Shaping a nanobody against a DUF4440 domain-containing protein

We start with a nanobody that sits against its target, a DUF4440 domain-containing protein from Hyellaceae, mainly through its CDR3 loop, with CDR2 alongside. Every structure and every effect on binding here is computed rather than measured, reflecting how a structure prediction model judges the interface.

The target: MKISDEDFNELKDLEEKLWKAETRFDKNWMNKVLSSDFFEIGRSGKTYTREMTICCEPSEIPADLPLSNFKVSLIREDIAQVTYISSVNYQDGLEKGLRSSLWSKQSGEWKLEFHQGTPLYSAE

The starting design: QVQLVESGGGLVQVGGSLRLSCVVSGSIFDFKDIGWYRQAPGKRREMVADIFKSGRTAYAGSVKGRFTISRDNAKKTSYLQMNNVKPEDTGVYYCRLRIDYFYWGQGTQVTVSS

Predicted complex (target, then binder):
Amino acid sequence: MKISDEDFNELKDLEEKLWKAETRFDKNWMNKVLSSDFFEIGRSGKTYTREMTICCEPSEIPADLPLSNFKVSLIREDIAQVTYISSVNYQDGLEKGLRSSLWSKQSGEWKLEFHQGTPLYSAE
Amino acid sequence: QVQLVESGGGLVQVGGSLRLSCVVSGSIFDFKDIGWYRQAPGKRREMVADIFKSGRTAYAGSVKGRFTISRDNAKKTSYLQMNNVKPEDTGVYYCRLRIDYFYWGQGTQVTVSS
């Protein structure tokens, strides 16, 4: 099943906005993008509720954009799996992660259902 | 839930010393960034000191040479040793740490009196 160029570009834009402080810490935008049952698993293995994700304290996100190895797989017409590599340039070092996001199209709009990060250590 | 509890604040005379502690509970994860910030009434929260997992430290210019940050990963505790304090050091001191997101404590008041 092939994703349209329009949906691919929309999902890429939405996912990259999660890595920009101006959108990531905009509570109105996050409430619009996250599904009602959203939750995520961090690189630490910790689970975060929708509320925890939206209400976390603003901070710098020195992530490399565009996202590396960005891929979309349509599971259904209205369900997309997004995978990529995140790279964040903290003062203590480069922090890489393998990322997976599940998006659903609801009433013509893509909503984030689930996100998970997995550590990608520099020595790999 | 991850919680940070600061302690050790209080009244200290100009030129004196005080040691603040930040104990982290509710997590077994390694901590990357841990630091101390402060906020004077009517002012923005400002960075005081950071200590990284590597042991590397960074200090605001206003406290360099007077304050020392340290960490004990086994005790999940950070310390801020404040020496030769000045009136401008008065404020609420917060610790901050990073796991996947940044977390803040409730703060501890430091009041420098003349």
């Amino acid at each position: 099943m092939k994703i349209s160029d329009e949906d691919f570009n929309e999902l890429k834009d939405l996912e990259e906005k999660l890595w920009k402080a101006e959108t990531r810490f905009d509570k109105n935008w996050m409430n619009k993008v996250l599904s009602s049952d959203f939750f995520e698993i961090g690189r630490s293995g910790k689970t975060y509720t929708r509320e925890m994700t939206i209400c976390c304290e603003p901070s710098e996100i020195p992530a490399d954009l565009p996202l590396s190895n960005f891929k979309v797989s349509l599971i259904r017409e209205d369900i997309a799996q997004v995978t990529y590599i995140s790279s964040v340039n903290y003062q203590d070092g480069l922090e890489k992660g393998l990322r997976s996001s599940l998006w659903s199209k609801q009433s013509g709009e893509w909503k984030l259902e689930f996100h998970q990060g997995t550590p990608l250590y520099s020595a790999e | 839930q991850v919680q940070l509890v600061e302690s050790g604040g209080g009244l200290v005379q100009v030129g004196g010393s005080l040691r603040l502690s930040c104990v982290v509970s509710g997590s077994i994860f390694d901590f990357k960034d841990i630091g101390w910030y402060r906020q004077a009434p009517g002012k923005r929260r400002e960075m005081v000191a950071d200590i990284f997992k590597s042991g590397r430290t960074a200090y605001a210019g206003s406290v360099k040479g007077r304050f020392t940050i340290s960490r004990d990963n086994a005790k999940k505790t950070s310390y801020l040793q404040m020496n030769n304090v000045k009136p401008e050091d008065t404020g609420v001191y917060y610790c901050r740490l990073r796991i996947d997101y940044f977390y803040w404590g409730q703060g501890t008041q430091v009041t420098v009196s003349s």

Numbering runs sequentially along each chain, without an antibody scheme. In CDR3, D100 hydrogen-bonds to the target's R43–S44 backbone and to its S44 and Y48 side chains. The binder's Y101 hydrogen-bonds to target R24 and E40, while its R98 lies against target Y90 and forms a salt bridge with E95. In CDR2, F52 rests on the target's Q91–D92 loop. Each variant is built on, and compared with, the best so far, our working design.

We begin with D33T and F102L, which give a poorer predicted binder. Threonine removes a negative charge near target D92, and leucine still rests on target S59. The contacts don't explain the decline.

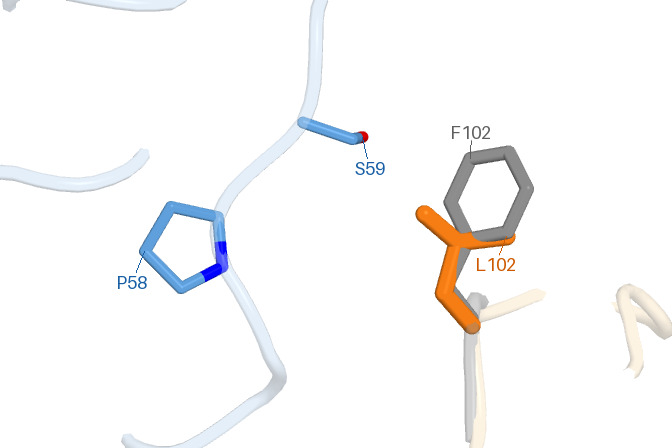
F102L beside target P58 and S59, with the old side chain gray, the new one orange and target residues blue. The close-ups each come from a single predicted structure, whose polar contacts are dashed; some don't hold up in repeat predictions, and the text doesn't count them.

K32G, in CDR1, is predicted to diminish binding. The lysine only grazes target D92 and E95, but with glycine the binder's F52 also slips off target Q91. A more flexible CDR1 may support its neighbors less well.

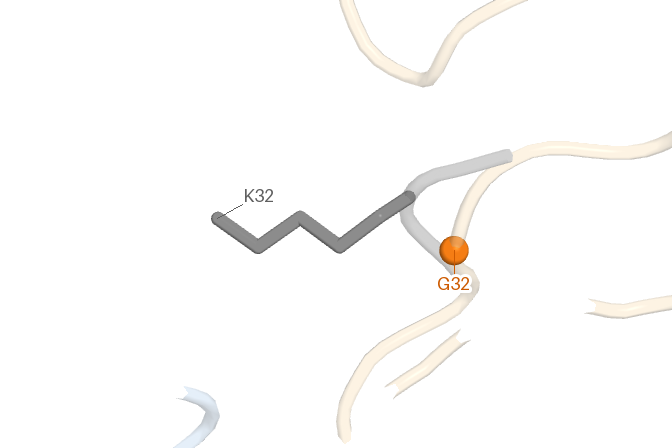
K32G, with the old binder laid onto the new pose.

With F52M and S54L, the nanobody is predicted to bind more weakly. Methionine gives up most of the ring's packing on target Q91 and D92, and leucine cannot make serine's hydrogen bond to D92. Either loss could matter.

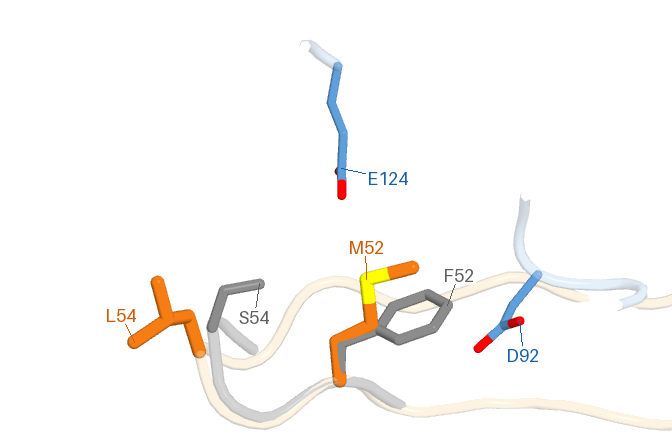
F52M and S54L near target D92 and E124, with the old binder laid onto the new pose.

Pairing S54R with R56N makes a poorer predicted binder. The new arginine hydrogen-bonds to the backbone of target D92, but asparagine loses the old arginine's bond to the Q91 backbone. Moving the charge along CDR2 seems an unequal trade.

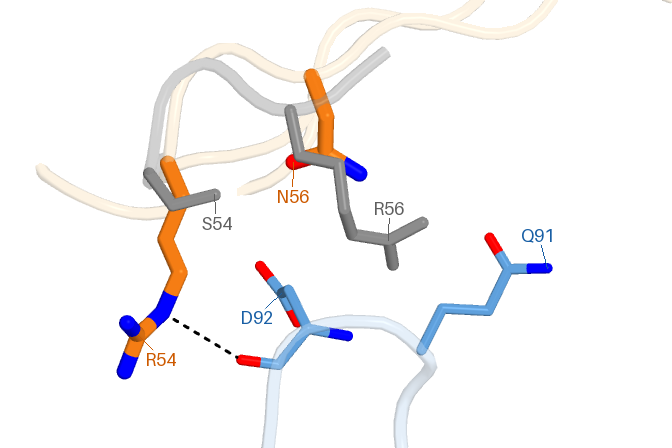
S54R and R56N beside target Q91 and D92.

S54L together with I99G is predicted to diminish binding sharply, and the complex cannot be placed reliably. Leucine lacks the hydroxyl that bonds to target D92. The isoleucine only brushes target S44 and Y48, but glycine there may loosen CDR3.

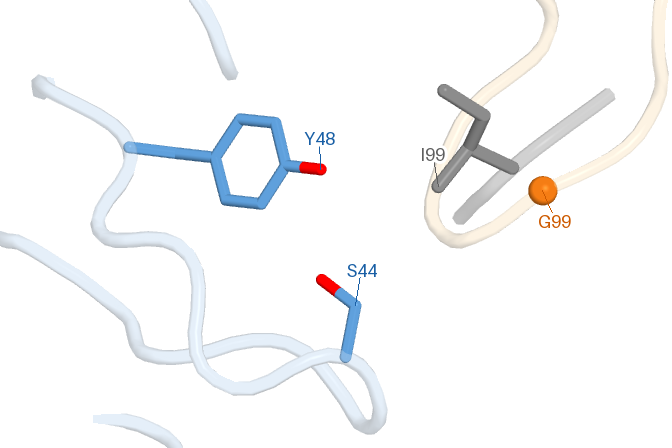
I99G near target S44 and Y48.

The variant carrying F52L and K53R is predicted to bind more weakly. Leucine reaches target D92 but no longer Q91, perhaps because it is smaller than the ring, and binder position 53 loses its backbone hydrogen bond to D92.

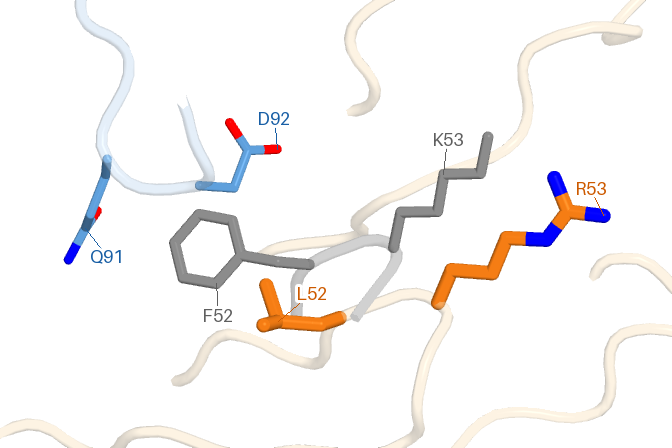
F52L and K53R beside target Q91 and D92.

D33E gives a better predicted binder and becomes the working design. Glutamate still puts a negative charge near target D92, so the contacts offer no explanation. Its extra methylene might let the carboxylate settle more comfortably.

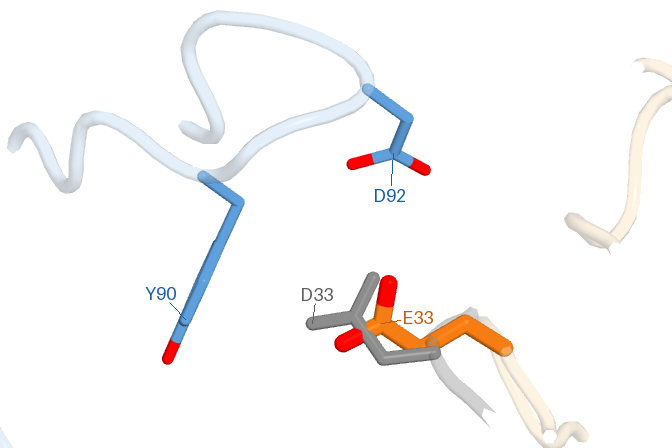
D33E near target Y90 and D92.

K32R with Y103F leaves predicted binding about the same, and neither is kept. Arginine preserves the positive charge near target R43, while phenylalanine skims target Y48 much as tyrosine does.

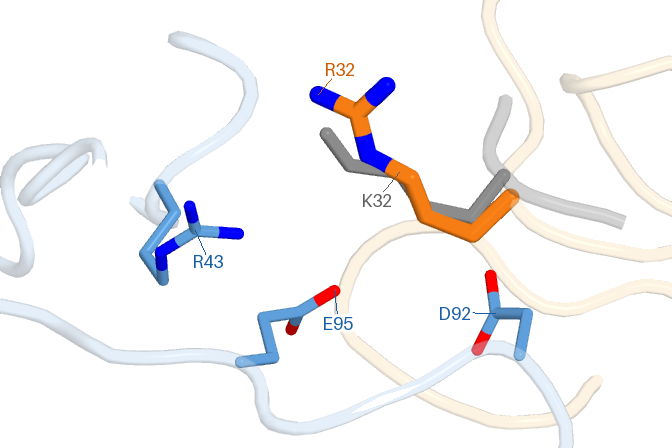
K32R among target R43, D92 and E95.

Y101F also makes little difference to predicted binding, so we keep the tyrosine. The hydrogen bonds to target R24 and E40 vanish, along with packing on R24, yet the ring stays against target Y48 and C56. This suggests that the hydroxyl adds little, perhaps because water bonds to those partners equally well.

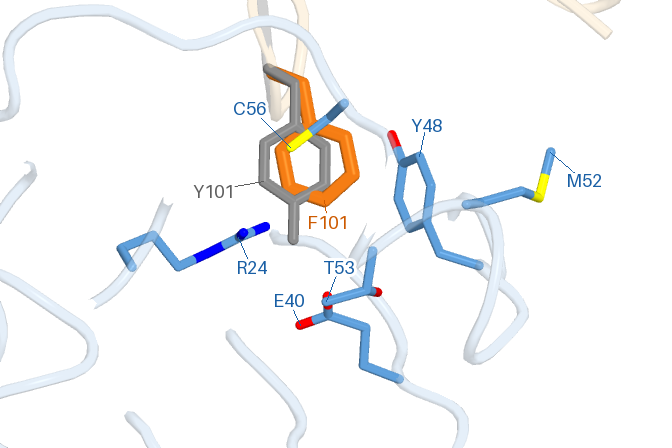
Y101F with target R24, E40, Y48 and C56.

Combining R56K and I99W is predicted to diminish binding. Tryptophan packs against target S44 and K46, and its backbone bonds to R43. However, lysine loses a faint contact with target D92, and binder Y101 exchanges its hydrogen bond to target R24 for one to T53. New contacts need not add up to a better interface.

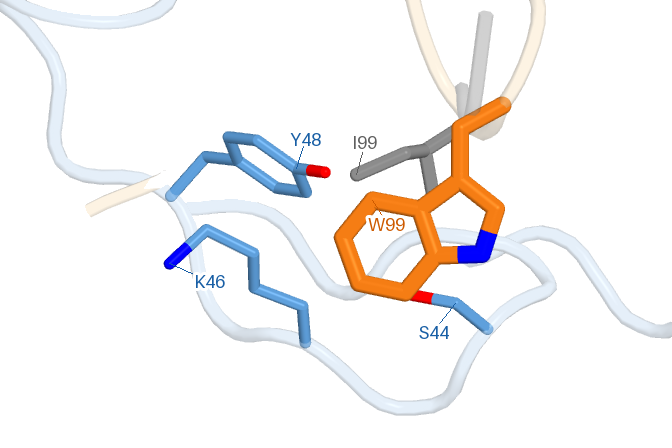
I99W beside target S44, K46 and Y48.

With F29P and K32Q, the nanobody is predicted to bind more tightly, and both join the working design. Proline settles against target S44 and K46, whereas phenylalanine has no lasting contact. Glutamine removes a positive charge near target R43. Added packing, reduced repulsion or both could be responsible.

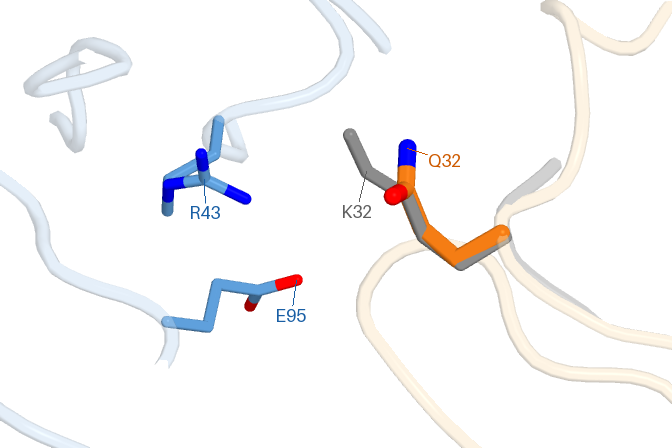
K32Q near target R43 and E95.

F52N plus F102D yields a far poorer predicted binder. Two aromatic rings become small polar groups: asparagine leaves target Q91 and D92, and aspartate hardly reaches target S59 and Y90. Binder framework residues R45 and M47 now meet target Q91, suggesting a rearranged interface.

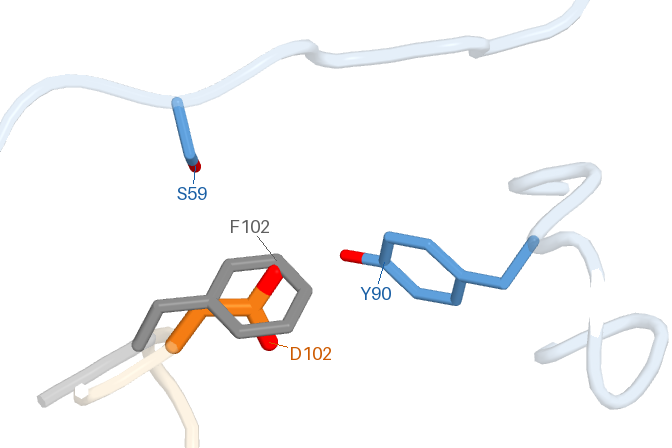
F102D beside target S59 and Y90.

F102Q alone is predicted to diminish binding greatly. Glutamine keeps the contact with target S59 but loses Y90, so packing between the two aromatic rings looks important.

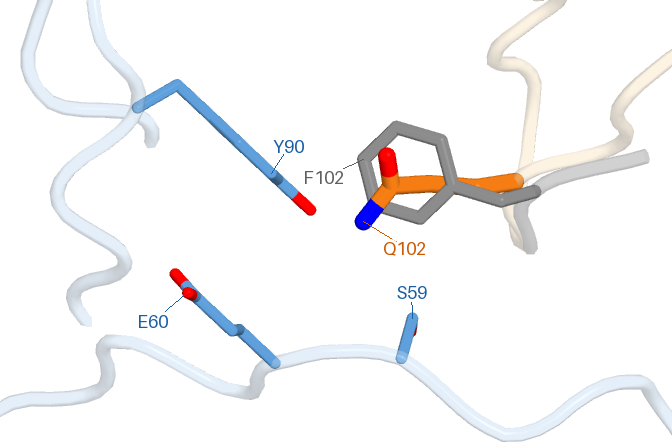
F102Q with target S59, E60 and Y90.

The variant with R98N and Y101F is predicted to bind far more weakly, with no dependable model of the complex. Asparagine has neither the charge for arginine's salt bridges, now to both target D92 and E95, nor its length to lie along Y90. Since Y101F alone is tolerated in an earlier design, suspicion falls on R98N.

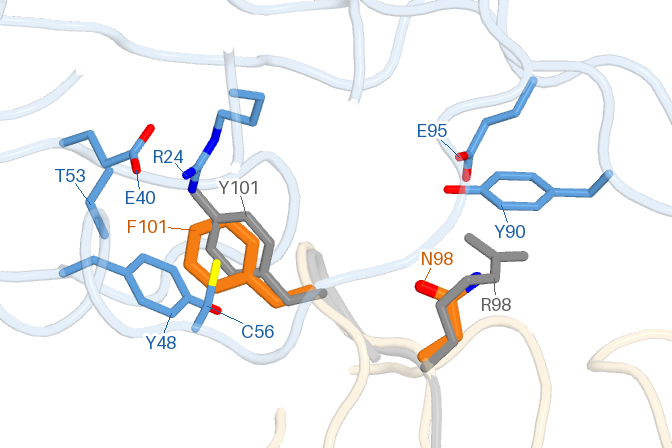
R98N and Y101F with target R24, E40, Y48, Y90 and E95.

On its own, F52M makes a much poorer predicted binder. Methionine holds target D92 but lets go of Q91. Binder R56 takes over the salt bridge to D92 from binder R98, and binder F102 leaves target Y90. The rigid ring may hold this target loop in place for CDR3.

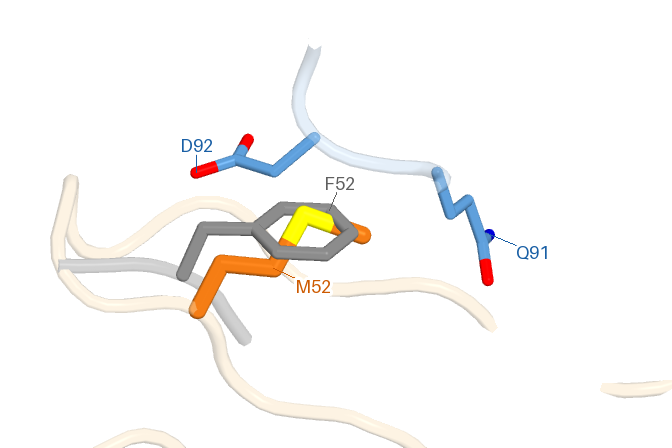
F52M beside target Q91 and D92.

D100L is predicted to diminish binding severely, leaving the nanobody's placement uncertain. A carboxylate is well suited to accepting hydrogen bonds from the target's R43–S44 backbone and its S44 and Y48 hydroxyls. Leucine has a similar branched shape but accepts none, which probably explains the loss.

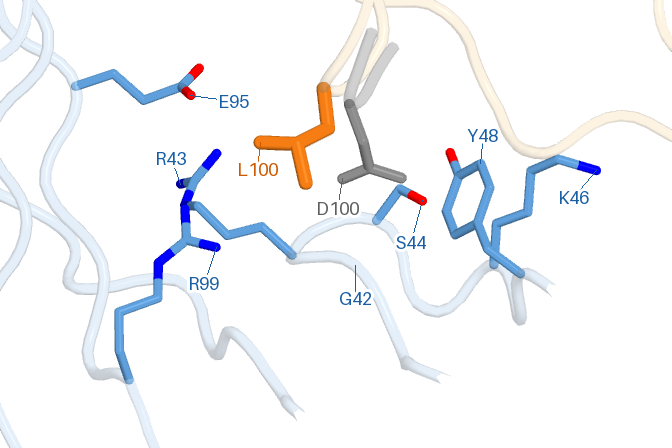
D100L laid onto the earlier design's pose, among target G42, R43, S44 and Y48.

I28V and F31V together are predicted to boost binding, and we carry both forward. Neither position holds a contact with the target, before or after. Instead, binder S27 gains a backbone hydrogen bond to target K46, binder I99 packs against that lysine, and binder D30 meets target S44. The smaller side chains may let CDR1 sit closer.

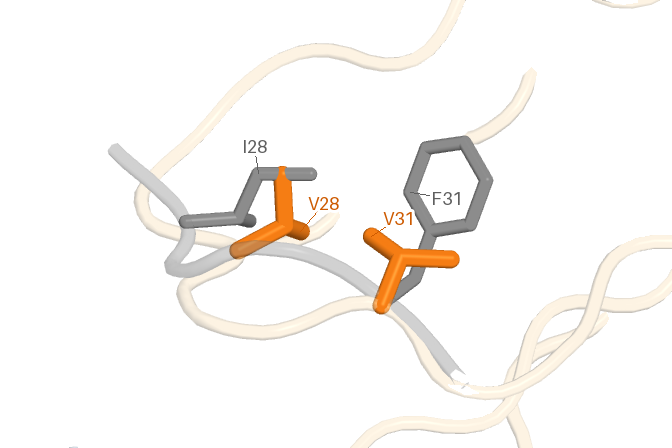
I28V and F31V in the binder.

With R98E and D100Q, we get a far poorer predicted binder and no trustworthy placement. Glutamate would bring a negative charge toward target D92 and E95, while glutamine is neutral and perhaps too long for the site at target R43 and S44. Either could be costly.

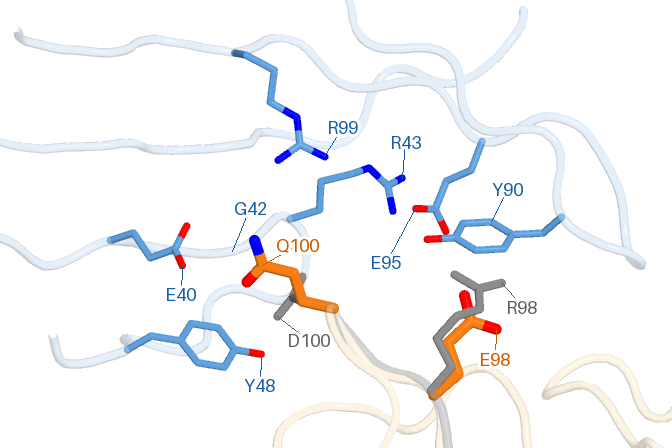
R98E and D100Q laid onto the earlier design's pose, with target R43, Y48, Y90 and E95.

The R98K variant is predicted to bind much more weakly. Lysine retains target Y90 and E95 but drops the salt bridge to D92. The nanobody shifts, and its P29 and D30 lose their packing. Positive charge alone seems insufficient without arginine's broad guanidinium group to span both acids.

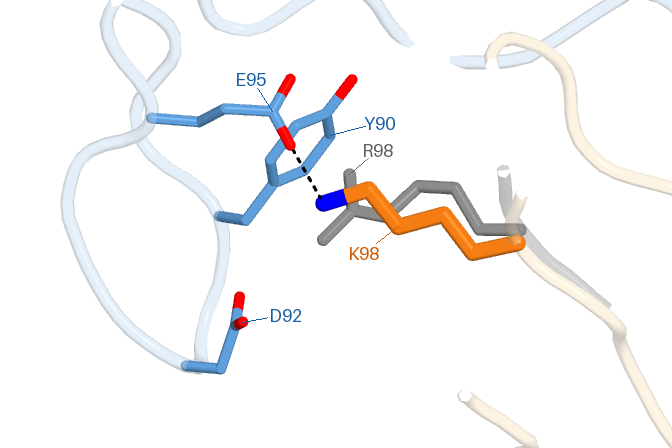
R98K beside target Y90, D92 and E95.

The best design overall carries I28V, F29P, F31V, K32Q and D33E. It is a far better predicted binder than the start, with a confidently modelled interface.

Its sequence: QVQLVESGGGLVQVGGSLRLSCVVSGSVPDVQEIGWYRQAPGKRREMVADIFKSGRTAYAGSVKGRFTISRDNAKKTSYLQMNNVKPEDTGVYYCRLRIDYFYWGQGTQVTVSS

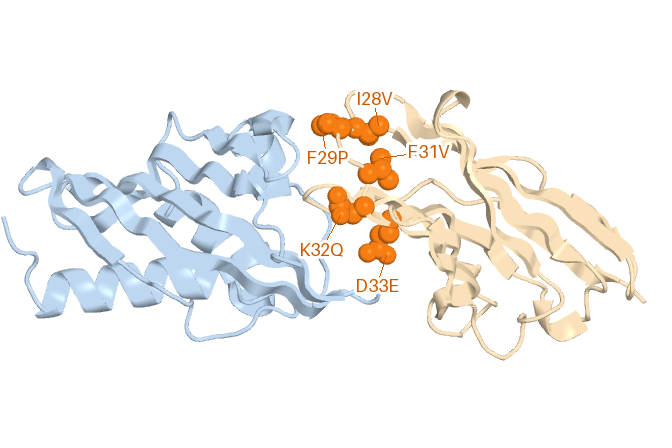
The final complex, with the target pale blue, the binder pale orange and side chains that differ from the start as orange spheres.

So what does this target want? The predictions favor aspartate at binder position 100 for the target's R43–S44 loop, and arginine at 98 to bridge target D92 and E95. They favor phenylalanine at binder positions 52 and 102, against the target's Y90–D92 stretch, and either tyrosine or phenylalanine at 101, against target Y48 and C56.

In CDR1, they favor glutamate at 33, proline at 29 paired with neutral glutamine at 32, and valines together at 28 and 31, a combination that brings the loop against target S44 and K46. They argue against glycine at binder position 32, against trading the rings at 52 and 102 for flexible or polar side chains, and against replacing the binder's charged anchors, D100 and R98, even with a change as mild as arginine to lysine.